# Mutations in a minibinder against an Actinomycetes anti-sigma factor

Target, an anti-sigma factor from Actinomycetes: MLATAAAAFAVGWLVRPTPPPPPLESVAVQVSDPDISATADVVPHTWGVEVKLSGSGFTAGEVYRVAVLEEDGDAAPAGAFLGTGPAELDCNLNSPVLRTDAEGFVVVDASGAVVLSSEF

Starting binder: QVYNFAYGDIETLEEALAFLAENGKAGPMSEEDKQRMLEIAERFFEAMGASPKDVERTKRMFLKVLEDPEATEDDIVNMANFLQSVAAAQ

The predicted pose of the binder on its target:
Amino acid sequence: MLATAAAAFAVGWLVRPTPPPPPLESVAVQVSDPDISATADVVPHTWGVEVKLSGSGFTAGEVYRVAVLEEDGDAAPAGAFLGTGPAELDCNLNSPVLRTDAEGFVVVDASGAVVLSSEF
Amino acid sequence: QVYNFAYGDIETLEEALAFLAENGKAGPMSEEDKQRMLEIAERFFEAMGASPKDVERTKRMFLKVLEDPEATEDDIVNMANFLQSVAAAQ
Repeated sequence: MLATAAAAFAVGWLVRPTPPPPPLESVAVQVSDPDISATADVVPHTWGVEVKLSGSGFTAGEVYRVAVLEEDGDAAPAGAFLGTGPAELDCNLNSPVLRTDAEGFVVVDASGAVVLSSEF
Repeated sequence: QVYNFAYGDIETLEEALAFLAENGKAGPMSEEDKQRMLEIAERFFEAMGASPKDVERTKRMFLKVLEDPEATEDDIVNMANFLQSVAAAQ
């Protein structure tokens, strides 16, 4: 009974204390593609930085790759997402680069062209 | 003709995710389990062609989470999401 199991899990979530939300740092986003509209927040963790990306206009079905940049220009891959066209998408991209070492991130399309960037 | 496919990165990803699911509960992990997880992560990233710098950063990330008594299930989910997202980028 999937509905019964889901209800039991939901009750467990409701009765336990939730931790305070992590502080979000809004970061400026520079888009190179005029069809893209996006915002980003970052979350510093003890293990690295999390990039919370929201937006629309990423070509539907296209793979976009994300990398977090360090001061020396080194790019640490933070994963990929599929575009949803005009539909809004939200994704979380995790990186082993600490927030203090991170200078920004880039999003590249399948051809390797930067479609979106952020300097922290 | 027989085609040989390298499945190391797929098997290594599944091994890493299974290890996190079984051992990523709250509480300190034994030294043996920590070393096992670091070896799995190393094999996964090397199979995908990651640089030595990225391998070391990833090992530090995993170790930081696995040793932290304040780490939560959300931290484990973030580690699993990191592995899956990096595999999808390849």

All structures and outcomes here are computed predictions, untested by experiment.

## Trial 1: F82K

F82K ranked far lower than the starting design, which remained the current lead. Phe82, in binder helix 4, had rested against target Asn94 and Pro96, and with lysine the binder could not be placed reliably. Aromatic rings stack well on proline, so a flexible, charged chain was probably a poor substitute.

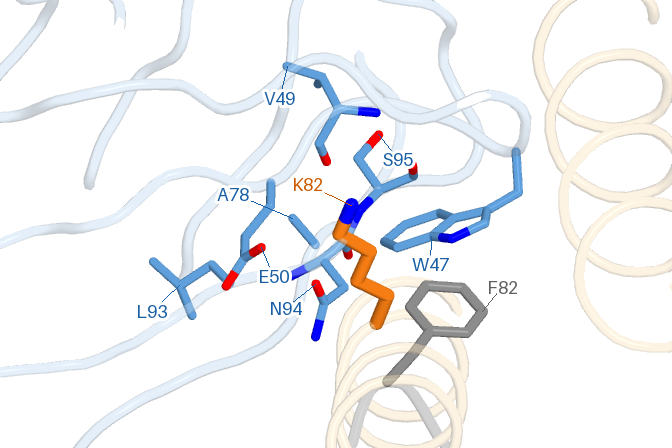
F82K laid onto the earlier pose near target Trp47, Glu50 and Asn94, with the old side chain gray, the new one orange and target residues blue. Dashes in these pictures mark polar contacts in a single prediction; only those that persist from model to model count as bonds in the text.

## Trial 2: F82W

F82W was predicted to impair binding severely. Although tryptophan kept an aromatic ring at the position facing target Asn94 and Pro96, no dependable complex emerged. Together with the lysine result, this suggested that the site needed phenylalanine's size and shape as well as its nonpolar character.

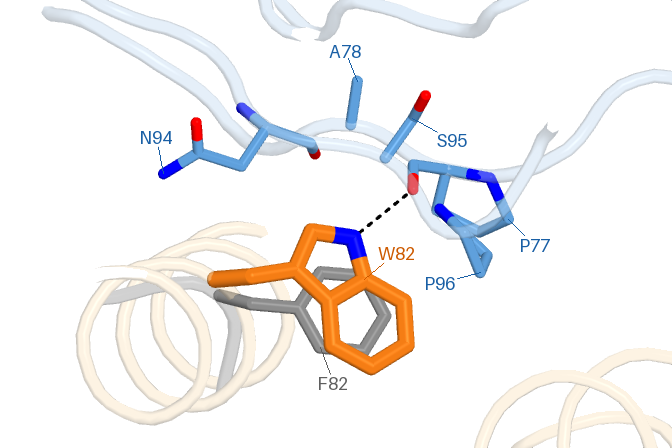
F82W beside target Pro77, Asn94 and Pro96.

## Trial 3: R57P+K64R+D75N

The combination R57P+K64R+D75N ranked far lower. In binder helix 3, Arg57 had formed salt bridges with target Glu70 and Asp74, while Lys64 lay against target Trp47. Asp75, in binder helix 4, had hydrogen-bonded to that same tryptophan. The variant's placement was uncertain. Proline removed the bridging charge and may have distorted the helix, but its effect could not be separated from the other two.

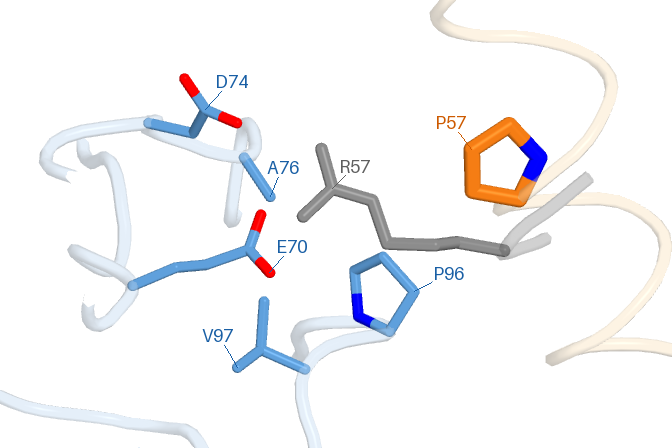
R57P near target Glu70, Asp74 and Pro96.

## Trial 4: S85L

S85L was predicted to be very harmful. Ser85, in binder helix 4, had hydrogen-bonded to the backbone of target Ala80 through both its own backbone and its side chain. The variant had no convincing pose, perhaps because leucine was too bulky for such a close approach between helix and strand.

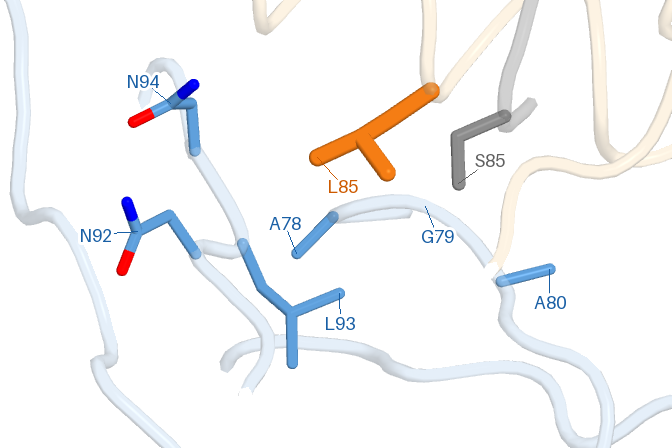
S85L beside target Gly79, Ala80 and Leu93.

## Trial 5: V65I+N78D+F82Y

With V65I+N78D+F82Y, the design ranked lower. Binder Val65 and Asn78 had both contacted target Trp47, and Asn78 and Phe82 had both met target Asn94. The mutations added a methyl group, a negative charge and a hydroxyl, respectively. Any of these could have disturbed a close fit, and the pose was too uncertain to show which.

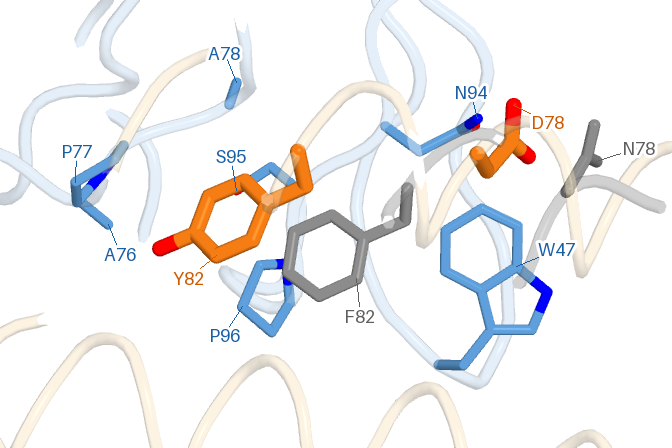
N78D and F82Y laid onto the earlier pose near target Trp47, Asn94 and Pro96.

## Trial 6: L66F

L66F ranked higher and became the current lead. Neither leucine nor phenylalanine at this position in binder helix 3 made lasting contact with the target, so the contacts did not explain the gain. The larger ring may have improved packing within the binder.

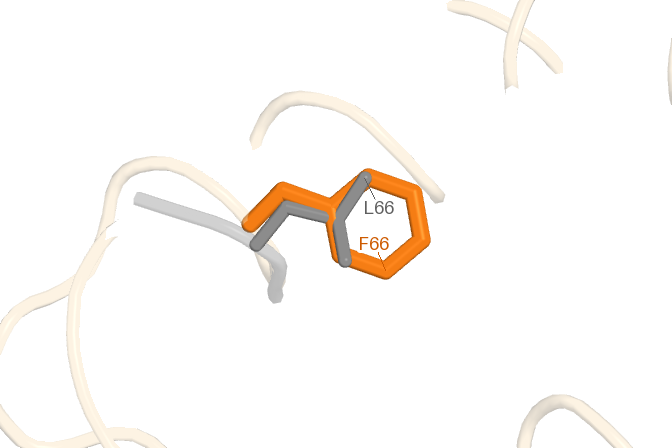
L66F, with no target residue close enough to be drawn.

## Trial 7: R57Y

R57Y was predicted to impair binding greatly. Binder Arg57 had paired with target Glu70 and Asp74 and lain against target Ala76 and Pro96. With tyrosine, no reliable arrangement was found. A neutral ring cannot form salt bridges, which pointed to the lost positive charge as a likely cause.

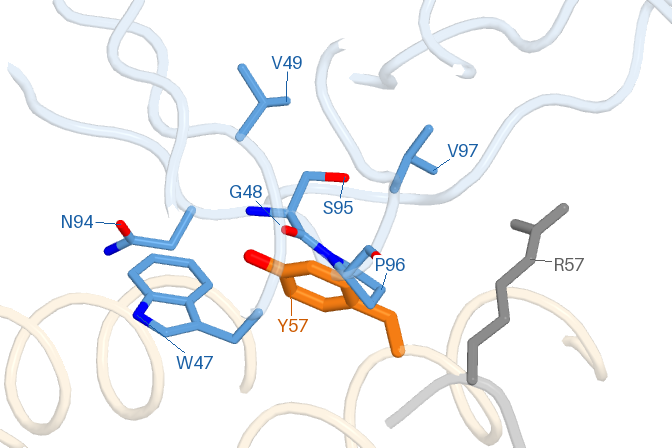
R57Y laid onto the earlier pose near target Trp47, Pro96 and Val97.

## Trial 8: S85D

S85D ranked about level with the current lead and was not kept. The backbone hydrogen bond from binder Ser85 to target Ala80 gave way to glancing contacts around target Gly79, Ala80 and Leu93. Elsewhere, binder Asp68 gained a hydrogen bond to target Thr46, which may have offset the loss.

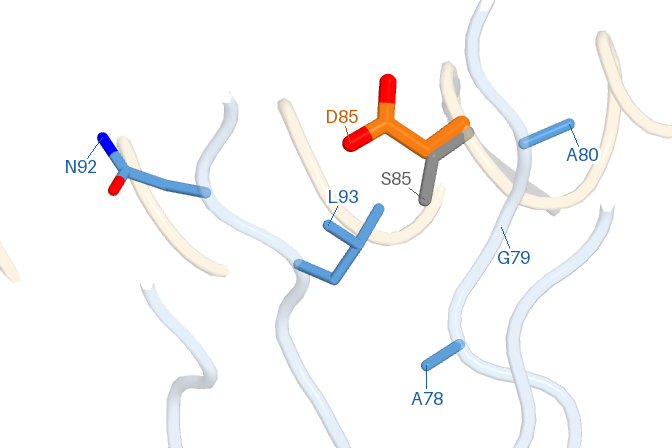
S85D near target Gly79, Ala80 and Asn92, with the old binder laid onto the new pose.

## Trial 9: N78D

On its own, N78D ranked far lower. Asn78, in binder helix 4, had nestled against target Trp47 and Asn94, with a backbone hydrogen bond to the latter. The variant could not be positioned with confidence. Aspartate has nearly the same shape, so the likely problem was the loss of the amide or the new negative charge near target Glu50.

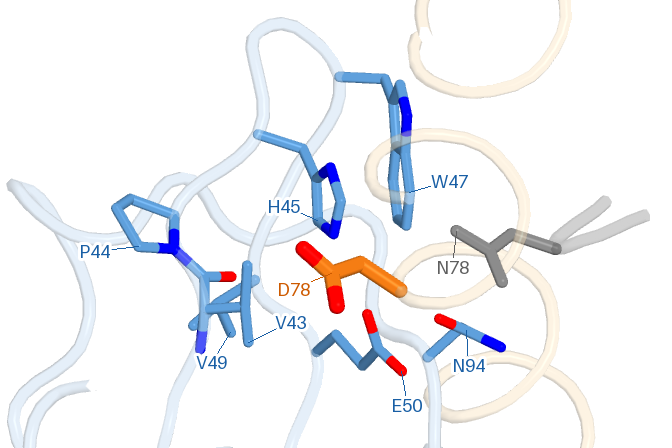
N78D laid onto the earlier pose near target Trp47, Glu50 and Asn94.

## Trial 10: K53R+N78L+N81G

K53R+N78L+N81G was predicted to be highly harmful. Binder Lys53 had formed salt bridges with target Asp72 and Asp74, whereas binder Asn81 had only grazed target Asn94. No trustworthy pose remained. Arginine preserved the charge, making the loss of the Asn78 amide or a helix-loosening glycine more plausible causes, though neither was isolated here.

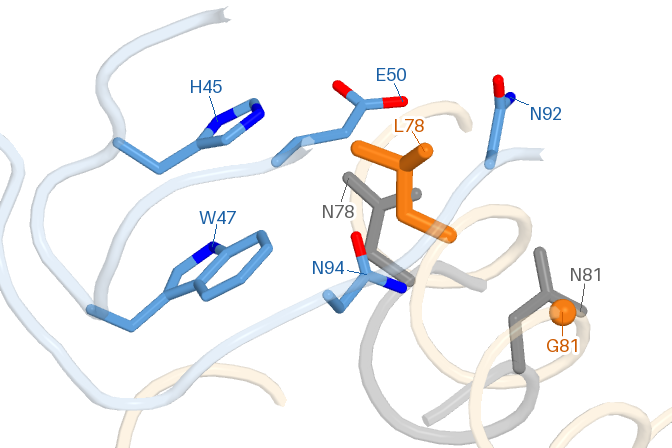
N78L and N81G near target Trp47, Glu50 and Asn94.

## Trial 11: K64E

K64E was predicted to be harmless but brought no gain, and the current lead stood. Binder Lys64 had leaned on target Trp47, and in a shifted pose the glutamate met both Trp47 and neighboring Thr46. Tolerance of a charge reversal suggested that this contact relied mainly on the side chain's hydrocarbon portion.

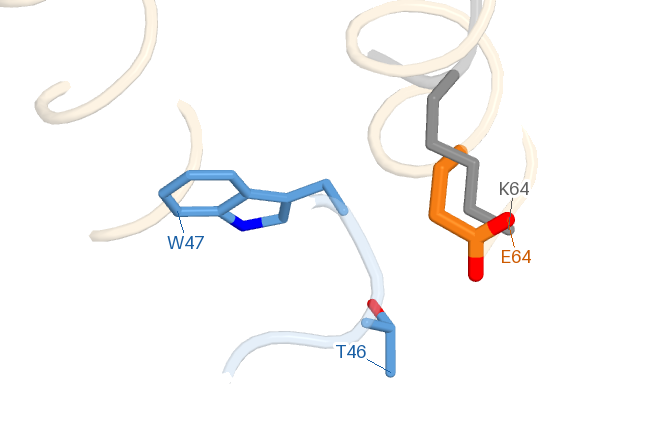
K64E beside target Thr46 and Trp47.

## Trial 12: D75L

D75L ranked lower. Binder Asp75 had hydrogen-bonded to target Trp47, whereas the leucine only brushed target Asn94 in a different pose. A leucine side chain cannot accept a hydrogen bond from the indole NH, and that bond may have helped to orient the binder.

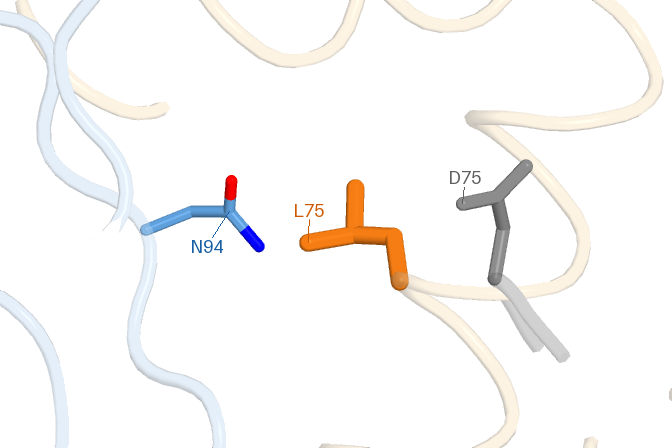
D75L near target Asn94, with the old binder laid onto the new pose.

## Trial 13: S85A+V86A+A88I

S85A+V86A+A88I was predicted to improve binding, and all three helix 4 mutations joined L66F in the current lead. Binder Ala85 kept the backbone hydrogen bond with target Ala80 and settled against target Gly79, which binder position 86 still only skimmed. Binder Ala88 had hardly reached the target, but Ile88 lay against its Ala80, Phe81 and Leu82. This broader hydrophobic contact was a plausible source of the gain, although none of the three mutations was tested alone.

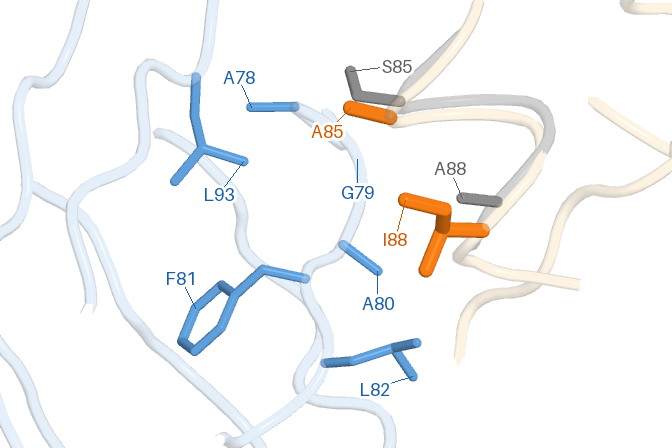
S85A and A88I near target Gly79, Ala80, Phe81 and Leu82.

## Trial 14: G27L

Adding G27L gave a design that ranked higher and took over as the current lead. This binder loop position had no persistent target contact before or after, although binder Asp54 gained a contact with target Pro77. The effect was presumably indirect, perhaps through a less flexible loop.

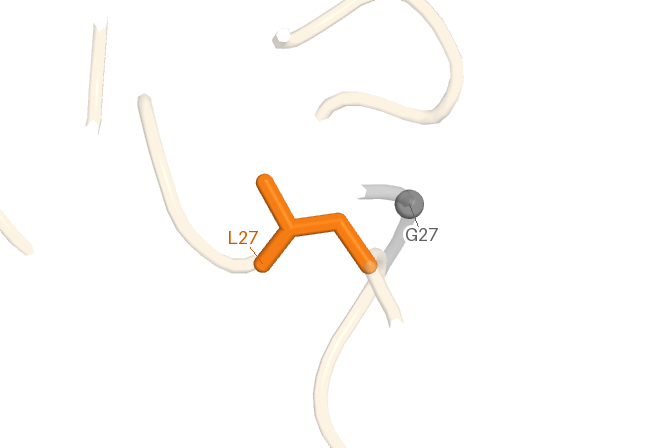
G27L, with no target residue near enough to be shown.

## Trial 15: E46K

E46K left the ranking essentially unchanged and was not carried forward. Neither side chain at this position in binder helix 2 engaged the target consistently, which probably explained why reversing the charge mattered so little.

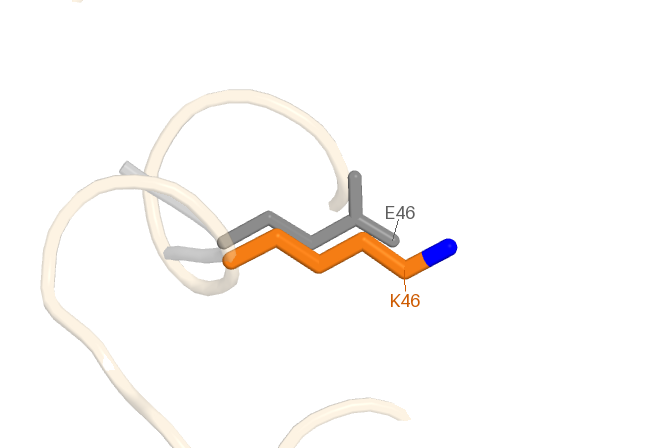
E46K, with no target residue within drawing range.

## Trial 16: R57H

R57H ranked far lower than the current lead. Binder Arg57 had still bridged target Glu70 and Asp74 and touched target Pro96, while the histidine variant had no well-defined pose. Histidine is shorter and mostly uncharged at neutral pH. As with tyrosine, the result suggested that the acidic pair called for arginine's charge and reach.

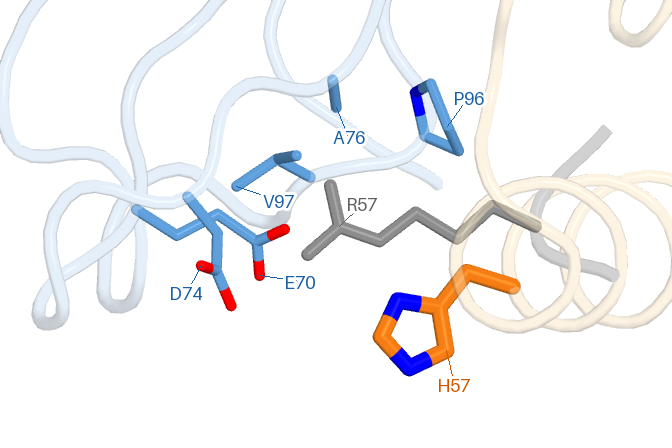
R57H near target Glu70, Asp74 and Pro96.

## Trial 17: D68P+D75P+F82W

D68P+D75P+F82W was predicted to impair binding sharply. Asp68, in a binder loop, had made only slight contact with target Thr46, but binder Asp75 had hydrogen-bonded to target Trp47, and binder Phe82 had covered target Asn94 and Pro96. The variant's placement was unresolved. F82W had already been very harmful alone in an earlier prediction and might have sufficed here, though proline at 75 also removed a hydrogen bond acceptor.

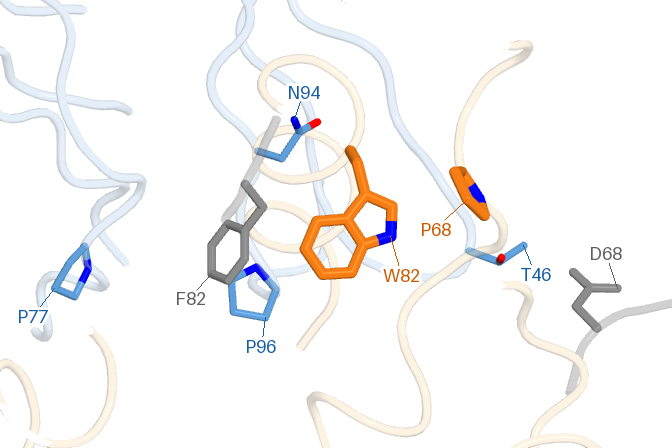
F82W and D68P laid onto the earlier pose near target Thr46, Asn94 and Pro96.

## Trial 18: F5W+D54I+I88L

F5W+D54I+I88L ranked lower. Binder loop position 5 still had no stable target contact, Ile54 kept the contact with target Pro77, and Leu88 met the same target residues as Ile88. However, binder Arg57 lost its salt bridge to target Asp74. That loss may have accounted for the drop, but could not be traced to one mutation.

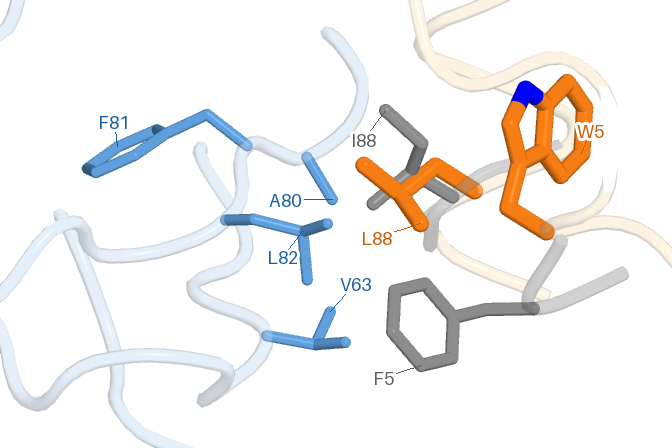
I88L and F5W, with target Val63, Ala80, Phe81 and Leu82.

## The final design: G27L+L66F+S85A+V86A+A88I

The best design was the one reached in trial 14. It ranked far higher than the start, and its interface was predicted with confidence.

Final binder: QVYNFAYGDIETLEEALAFLAENGKALPMSEEDKQRMLEIAERFFEAMGASPKDVERTKRMFLKVFEDPEATEDDIVNMANFLQAAAIAQ

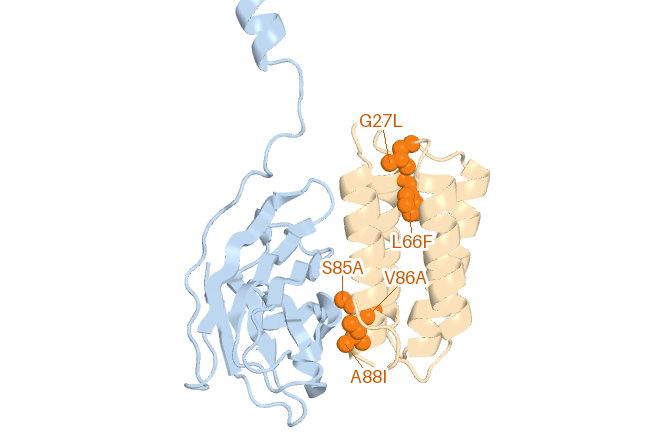
The whole final complex, with the target pale blue, the binder pale orange and side chains that differ from the start as orange spheres.

## What this target wants from a binder

The predictions favored an interface carried by binder helices 3 and 4, with Arg57 pairing with target Glu70 and Asp74, a neutral Asn78 against target Trp47 and Asn94, and Phe82 against target Asn94 and Pro96. Every single mutation tried at these three positions ranked far lower. Target Trp47 was also surrounded by binder Met61, Lys64, Val65 and Met79, with a hydrogen bond from Asp75, which was preferred over leucine.

Along the target strand from Gly79 to Leu82, the favored combination was alanine at binder positions 85 and 86 with a larger hydrophobic isoleucine at 88. Away from the interface, binder Phe66 and Leu27 were each predicted to be helpful, while positions 46 and 64 tolerated charge reversal without benefit.

The predictions argued against giving up the long, positive side chain at binder position 57, the hydrogen bond acceptor at 75 or the phenyl ring at 82, and against placing a negative charge at 78 or a bulky leucine at 85.